# Nanobody swaps against a Nocardia carrier domain

The target is a carrier domain-containing protein from Nocardia terpenica, possibly just one domain of it.

Target sequence: MLSRIQLRDIFKVAIRYGVDDSEIGKPLTDDMDLSELGISSLELAEFTVRCEQEAGRELSLDIVMVRRVITVGDLLDLVEEMLVAR

Starting nanobody: QVQLVESGGGLVQSGDSLRLSCTASGRTSILNSVGWYRQAPGKRRELVADIFRNGRIEYADSVKGRFTISRDNTKDTVYLQMNSLKPEDTAVYYCNAFSIRGLREYWGKGTQVTVSS

Structure prediction before any mutation:
């Protein structure tokens, strides 16, 4: 099972090309708003794929769940819940 | 478990205002969002407005500038102020809430809003 620290590290890697250089070196906190960070659907898809690769299984995300993800913490919470769900 | 109860629906004329309330009870601290959907006869249920735990708000394009969502955390209540109502706003309005923890979606029973021309 991926830990929250591991998920956060995967997220940092997934977003490194989609964010300003000034954001790459800063700690990512759970309360940070994804839209204010400039995170697009492409970075979220990259994050999802990397999480699936590390976990060795698919994450069955749908629009009802994804639409409600606003902050970094929300995204990490969602992936944690999906890794437990069957 | 969370229960959602809507109130404030009714029959009004075009151009009037109406305020809907949605009161949540139970384990409300787990909710990531609370908001409003509506369903007109023969149409799909559609998002109207959502308010998130961090205070971010989303509106459907069709209601921007006319509707305002707000929240009173001390009463676990979310309001939808509907101004400049049009006949096309006629629908059953449902309160909706979502918790990422547990992947749970909650719905109220709905309240009818009818806007006559």
């Amino acid at each position: 099972m991926l830990s929250r620290i591991q998920l956060r590290d995967i997220f940092k890697v997934a977003i490194r090309y989609g964010v300003d250089d000034s954001e790459i070196g800063k700690p990512l906190t759970d309360d940070m708003d994804l839209s204010e960070l400039g995170i697009s659907s492409l970075e979220l898809a990259e994050f999802t794929v990397r999480c699936e690769q590390e976990a060795g299984r698919e994450l069955s995300l749908d629009i009802v769940m994804v639409r409600r993800v606003i902050t970094v913490g929300d995204l990490l919470d969602l992936v944690e819940e999906m890794l437990v769900a069957r | 478990q969370v229960q959602l109860v809507e109130s404030g629906g009714g029959l009004v004329q075009s151009g009037d205002s109406l305020r809907l309330s949605c009161t949540a009870s139970g384990r409300t601290s787990i909710l990531n969002s609370v908001g409003w959907y509506r369903q007109a006869p023969g149409k799909r249920r559609e998002l109207v407005a959502d308010i998130f735990r961090n205070g971010r708000i989303e509106y459907a394009d069709s209601v921007k500038g006319r509707f305002t969502i707000s929240r009173d955390n001390t009463k676990d209540t979310v309001y939808l102020q509907m101004n400049s109502l049009k006949p096309e706003d006629t629908a059953v309005y449902y309160c909706n809430a979502f918790s990422i923890r547990g992947l749970r979606e909650y719905w109220g029973k709905g309240t009818q809003v009818t806007v006559s021309s």

The site spans helices and loops, with basic R67 and R68, acidic D31, D33, D74, D77 and E81, and hydrophobic M65, I70, L78 and M82. Numbering is sequential along each chain, not by an antibody scheme.

All structures and binding effects here are computed, and none has been tested experimentally. Each candidate is built from and compared with the incumbent, the best design so far. Swaps always name binder residues.

## E105D

Q: In CDR3, E105 forms a salt bridge with target R68. What's E105D likely to do to binding?

A: Likely enhance it, so this candidate becomes the incumbent. The shorter acid keeps the bridge, while binder F98 loses target M65. These contacts don't explain the gain.

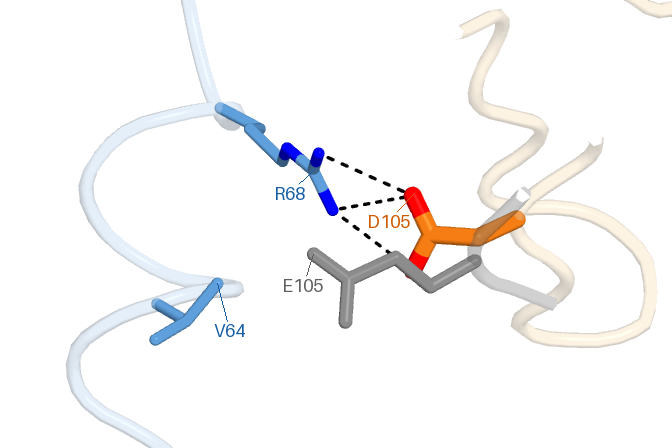
E105D near target V64 and R68, with the old side chain gray, the new one orange and target residues blue. Throughout, dashed lines are the polar contacts of just the one model drawn; some don't hold up in repeat predictions, and the text doesn't count them.

## N32I/F98I/R101L

Q: N32 in CDR1 hydrogen-bonds to target D74. In CDR3, F98 rests against target R68, and R101 pairs with target D77, E80 and E81. Were the binder to carry N32I/F98I/R101L, how would it fare?

A: Likely far worse than the incumbent. No reliable pose emerges. Greasy side chains facing acids may be responsible, though no swap is isolated.

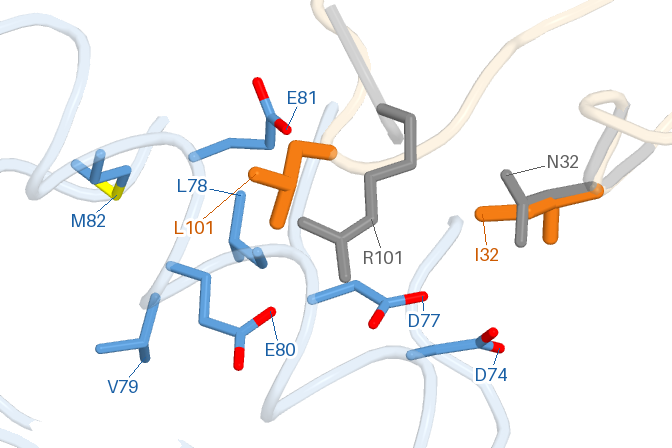
R101L and N32I overlaid on the incumbent's pose, near target D74, D77, E80 and E81.

## F98Y

Q: F98 lies against target R68. Is F98Y positive, negative or null for affinity?

A: Negative, most likely. Tyrosine adds a hydroxyl and keeps the same contact, leaving the drop unexplained.

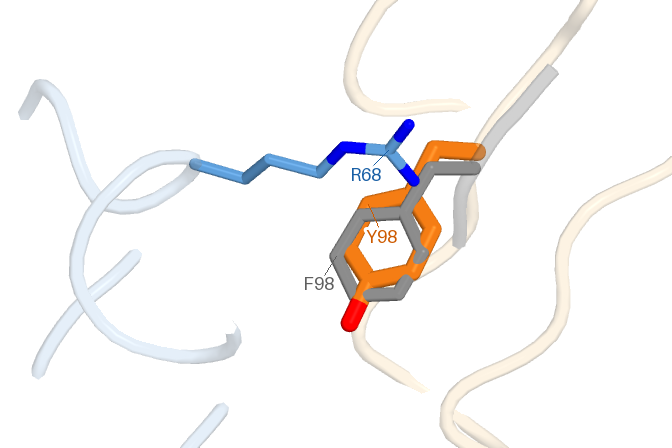
F98Y beside target R68.

## N54L/F98Y

Q: N54 in CDR2 hydrogen-bonds to target D33 and touches T71, while F98 meets target R68. What's N54L/F98Y likely to do to binding?

A: Likely enhance it, and both swaps carry forward. L54 now touches target D31, and Y98 stays against R68. Since F98Y alone is unfavorable, the credit goes to N54L. Leucine may cover this target loop better, despite giving up a hydrogen bond.

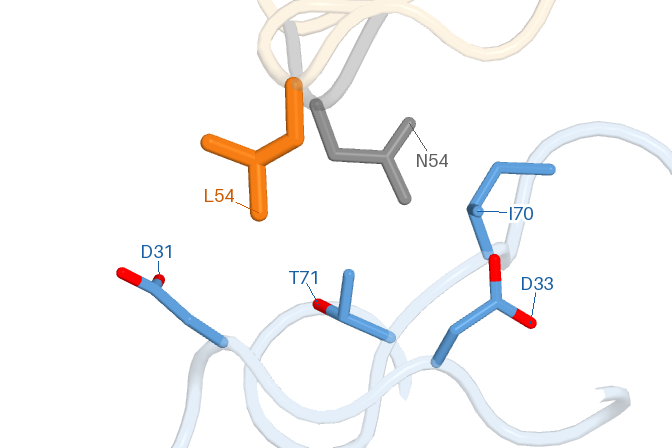
N54L among target D31, D33, I70 and T71.

## I100F/R101F/D105Y

Q: In CDR3, I100 nestles against target D74, D77 and L78, R101 pairs with the nearby acids, and D105 bridges to target R68. How would a binder carrying I100F/R101F/D105Y fare?

A: Likely far worse than the incumbent. Its placement becomes uncertain. Bulky rings may crowd the site, and the swaps remove charges that complement the target.

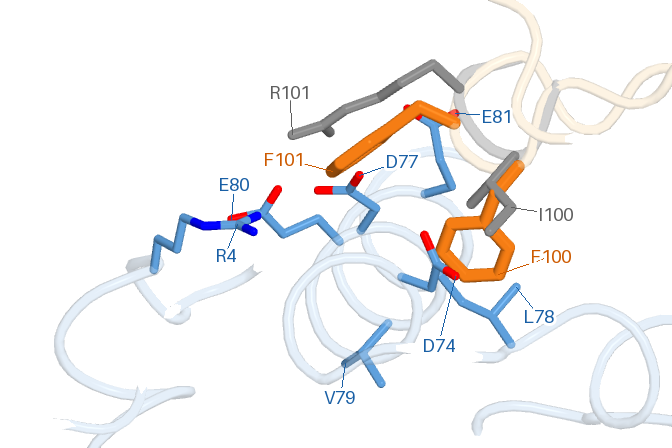
R101F and I100F overlaid on the incumbent's pose, near target D74, D77, L78 and E81.

## F52L/R53K

Q: In CDR2, F52 leans on target R68 and I70, and R53 forms a salt bridge with target D31. Rate F52L/R53K as positive, negative or null for affinity.

A: Null, most likely, so the incumbent stays. L52 keeps both partners, while K53 switches to target D74 and touches I70. Binder L54 shifts from target D31 toward D33 and I70. The exchanges may roughly cancel.

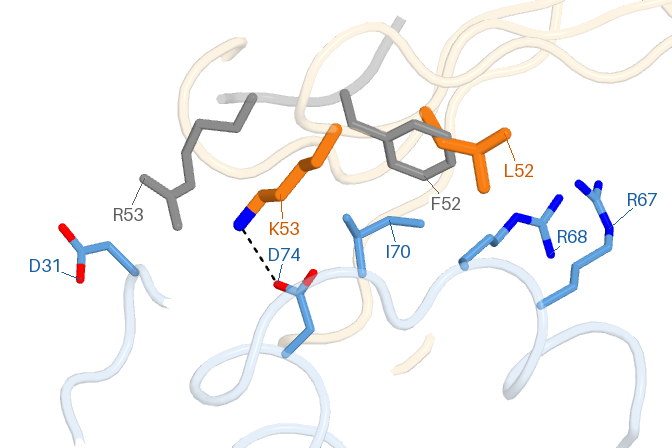
F52L and R53K near target D31, R68, I70 and D74.

## R53K/S99A

Q: R53 pairs with target D31, while S99 in CDR3 has no lasting partner. What's R53K/S99A likely to do to binding?

A: Likely diminish it. K53 bridges to target D74 and touches T71, and A99 stays unengaged. Binder L54 leaves target D31 for D33, I70 and T71, and binder R101 lies less closely against target E81. The new arrangement apparently fails to repay those losses.

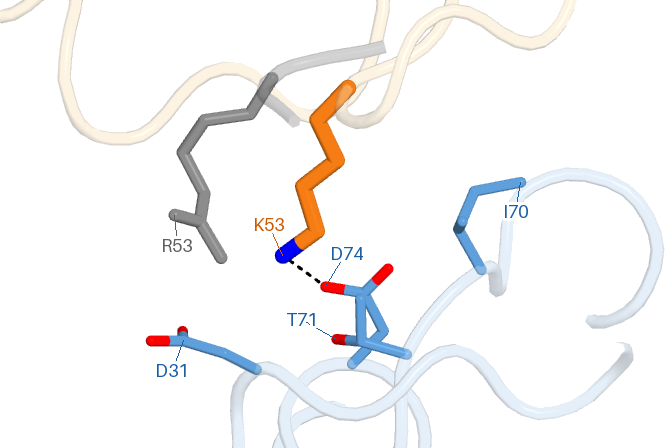
R53K near target D31, I70, T71 and D74.

## F52L/R53K/S99A

Q: F52 touches target R68 and I70, R53 pairs with target D31, and S99 is free. With F52L/R53K/S99A, how would the binder fare?

A: Likely on par with the incumbent, which stays. L52 holds its contacts, K53 pairs with target D74, and binder D105 loses its bridge to target R68. Adding F52L offsets the R53K/S99A deficit, perhaps by letting binder S33 hydrogen-bond to target R68, as it does here and with F52L/R53K.

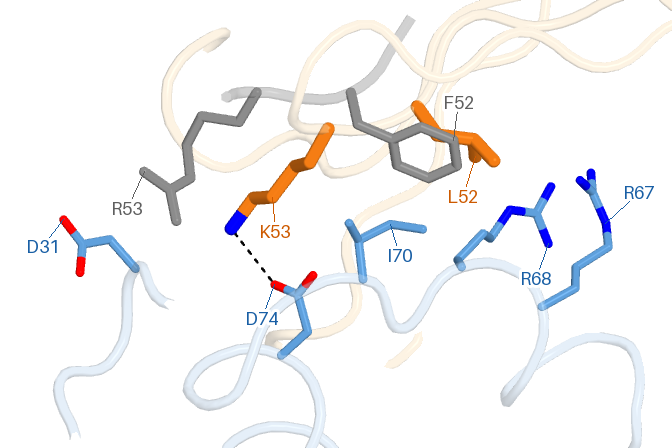
F52L and R53K near target D31, R68, I70 and D74.

## R101N/L103I

Q: R101 pairs with target D77, E80 and E81, though it sits near the like-charged target R4. L103, also in CDR3, touches target E81. Is R101N/L103I positive, negative or null for affinity?

A: Strongly negative, most likely, with no dependable pose. Losing attraction to the acids may outweigh any relief from R4, but isoleucine's branching could also matter.

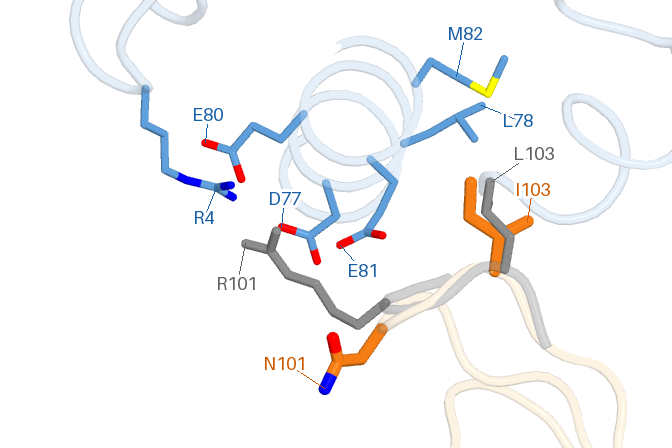
R101N and L103I overlaid on the incumbent's pose, near target R4, D77, E80 and E81.

## F52L/E58N/S99A

Q: F52 meets target R68 and I70, E58 in CDR2 bridges to target R67, and S99 has no steady partner. What's F52L/E58N/S99A likely to do to binding?

A: Likely diminish it. L52 keeps its partners, but neutral N58 only grazes R67, and binder Y37 loses its hydrogen bond to R68. The missing salt bridge is a plausible cause, though E58N is not isolated.

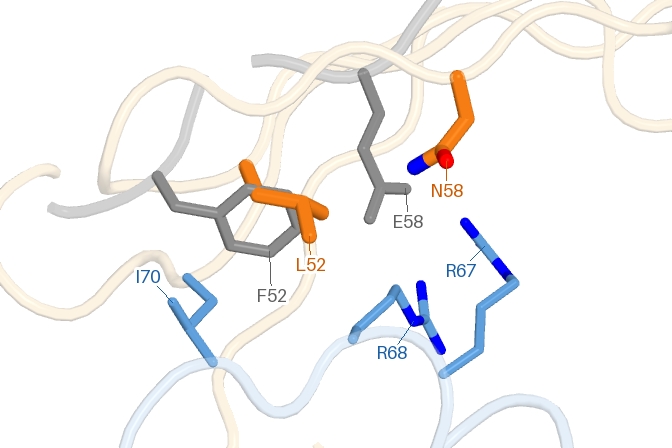
F52L and E58N near target R67, R68 and I70.

## R53K

Q: R53 bridges to target D31. Were the binder to carry R53K alone, how would it fare?

A: Likely worse than the incumbent. K53 again reaches target I70 and D74, and binder L54 leaves target D31. Keeping the charge does not keep the partner, and in this background the exchange seems costly.

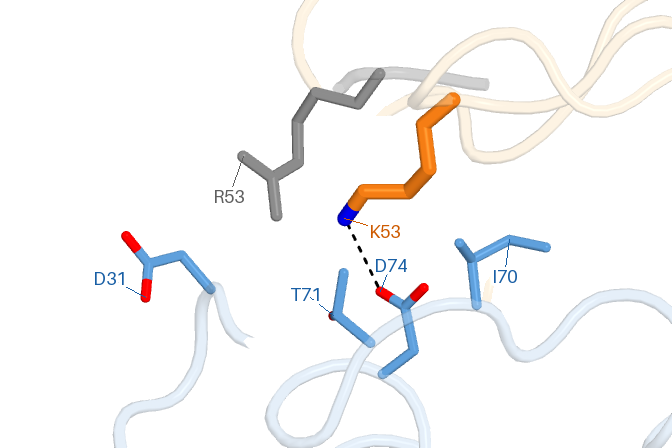
R53K near target D31, I70, T71 and D74.

## I100Q/L103K

Q: I100 sits against target D74, D77 and L78, and L103 against target E81. Rate I100Q/L103K for affinity.

A: Strongly negative, most likely. The binder cannot be placed with confidence. Polar side chains might seem suited to those acids, but target L78 and M82 lie here too and probably favor hydrophobic cover.

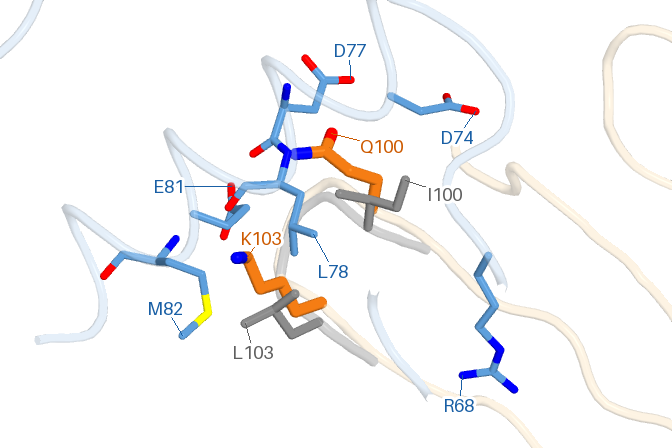
I100Q and L103K overlaid on the incumbent's pose, near target D74, D77, L78, E81 and M82.

## Y98E/L103F

Q: Y98 rests against target R68, and L103 against target E81. What's Y98E/L103F likely to do to binding?

A: Likely diminish it sharply, leaving no convincing pose. Glutamate complements arginine's charge but lacks a flat ring to lay against it, and F103 may be too bulky. Either swap could be responsible.

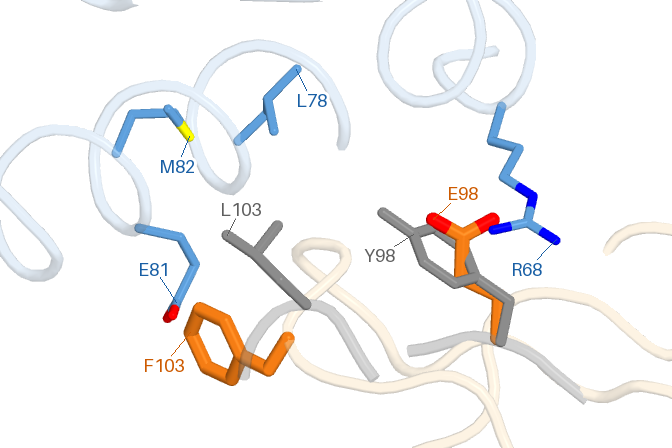
L103F and Y98E overlaid on the incumbent's pose, near target R68, L78, E81 and M82.

## S99A

Q: S99 makes no steady contact with the target. How would the binder fare with S99A alone?

A: Likely on par with the incumbent, which stays. A99 is equally unengaged, so the hydroxyl seems dispensable.

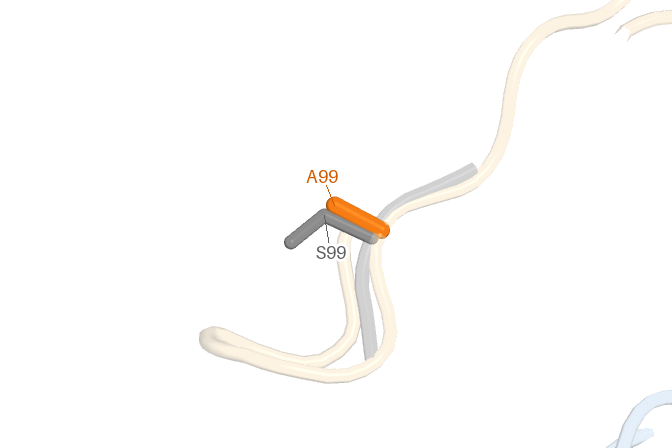
S99A, with no target residue close enough to draw.

## G102I

Q: The backbone of G102 in CDR3 hydrogen-bonds to target E81. Is G102I positive, negative or null for affinity?

A: Strongly negative, most likely. This lone swap leaves no trustworthy pose. Glycine probably permits a turn or a close approach that branched isoleucine cannot manage.

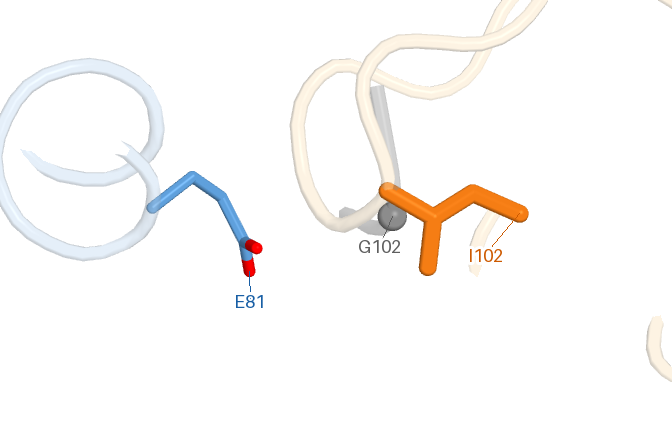
G102I beside target E81.

## F52Y/E58W/Y98D

Q: F52 touches target R68 and I70, E58 pairs with target R67, and Y98 lies against target R68. What's F52Y/E58W/Y98D likely to do to binding?

A: Likely diminish it greatly, and the pose is unresolved. Losing the acid beside R67 and the ring beside R68 could both hurt, but the swaps cannot be separated.

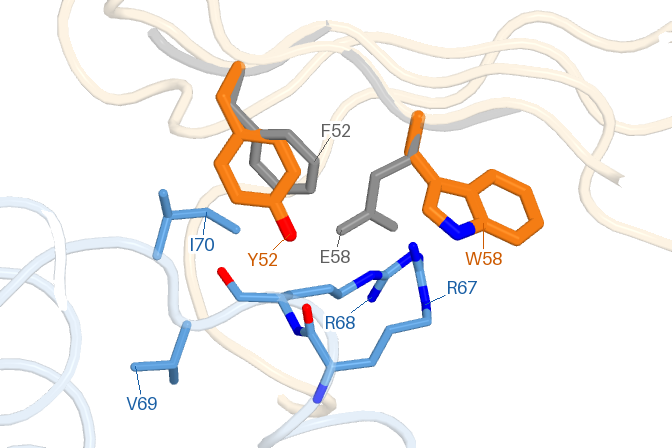
F52Y and E58W overlaid on the incumbent's pose, near target R67, R68 and I70.

## R53K/S99A/D105E

Q: R53 pairs with target D31, S99 is free, and D105 pairs with target R68. Were the binder to carry R53K/S99A/D105E, how would it fare?

A: Likely better than the incumbent, and all three swaps carry forward. K53 meets target I70 and D74, A99 brushes target M65, and E105 has no steady partner. Target R68 now engages binder N32, S33 and D50, while binder Y37 loses its hydrogen bonds to target R67 and R68.

R53K/S99A alone is unfavorable, so D105E makes the difference, perhaps by freeing R68 to settle among new partners. Because the reverse swap helps in the starting design, the preferred acid evidently depends on its background.

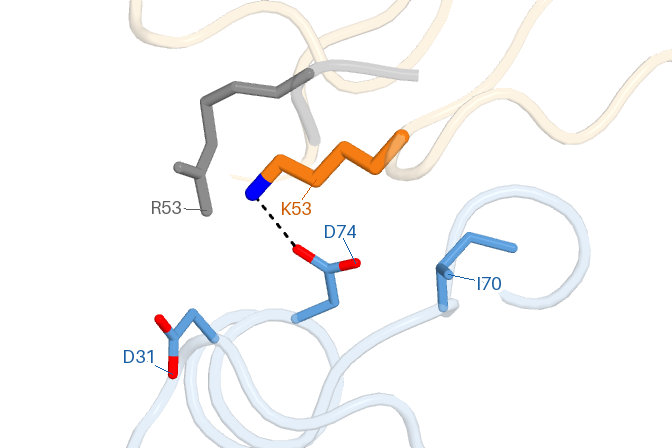
R53K near target D31, I70 and D74.

## S33Y/L54S/R101L

Q: Binder S33 in CDR1 hydrogen-bonds to target R68, L54 covers target D33, I70 and T71, and R101 pairs with target D77. Rate S33Y/L54S/R101L for affinity.

A: Strongly negative, most likely, with no credible pose. Crowding at R68, lost cover over I70 and the missing charge beside D77 may all contribute.

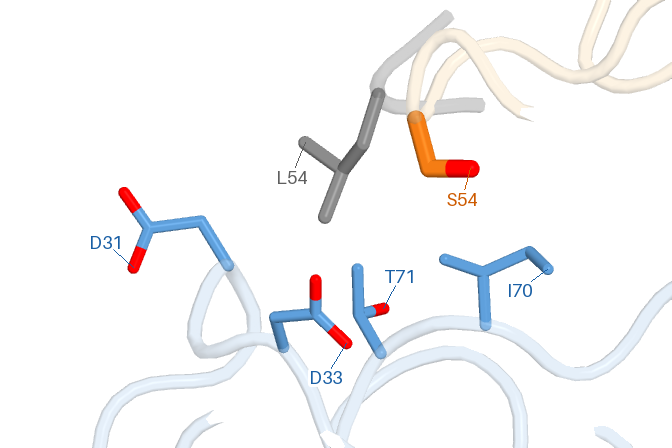
L54S overlaid on the incumbent's pose, near target D31, D33, I70 and T71.

## S33E

Q: Binder S33 hydrogen-bonds to target R68. What's S33E likely to do to binding?

A: Likely diminish it greatly. E33 forms salt bridges with target R67 and R68, but binder N32 and D50 lose R68, and binder Y98 loses target V64. The longer acid seems to displace a better arrangement, so new salt bridges need not bring a net gain.

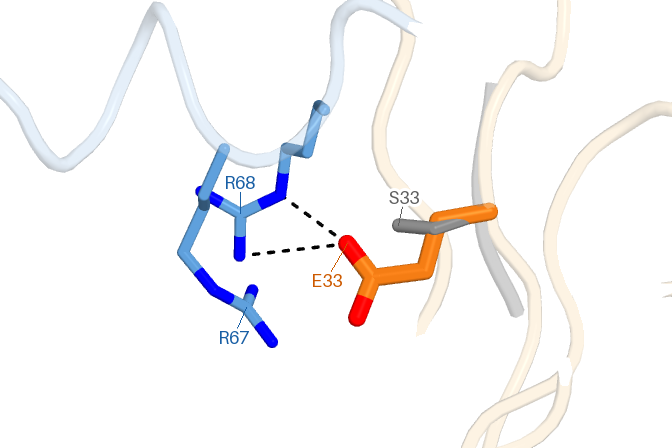
S33E beside target R67 and R68.

## What the target wants

The best design carries R53K/N54L/F98Y/S99A, with position 105 back at glutamate. It is predicted to bind far better than the start, and its modelled interface is moderately confident.

Final sequence: QVQLVESGGGLVQSGDSLRLSCTASGRTSILNSVGWYRQAPGKRRELVADIFKLGRIEYADSVKGRFTISRDNTKDTVYLQMNSLKPEDTAVYYCNAYAIRGLREYWGKGTQVTVSS

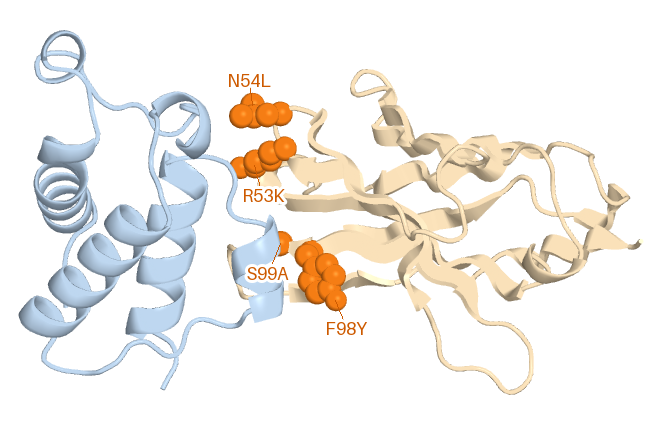
The final complex, with the target pale blue, the binder pale orange and side chains that differ from the start as orange spheres.

Around target R67 and R68, the predictions favor binder acids D50 and E58, a small polar S33 and an aromatic ring at 98. Over target I70, they favor hydrophobic side chains: leucine at 54, and phenylalanine at 52, where leucine is tolerated alongside K53. Binder R56 pairs with target D33, and binder N32 and K53 meet target D74, although K53 appears in an improved design only together with A99 and E105.

Along the target's D74 to M82 stretch, the predictions favor keeping the CDR3 tip: aliphatic I100 and L103 against target L78 and M82, positive R101 facing the acids, and G102 offering its backbone to target E81. Every candidate that alters this tip fares far worse in the models, though only G102I is tested alone.

The predictions argue against bulk at binder position 102 and glutamate at 33. Less certainly, they argue against removing the charges at 58 and 101 or replacing the ring at 98 with an acid.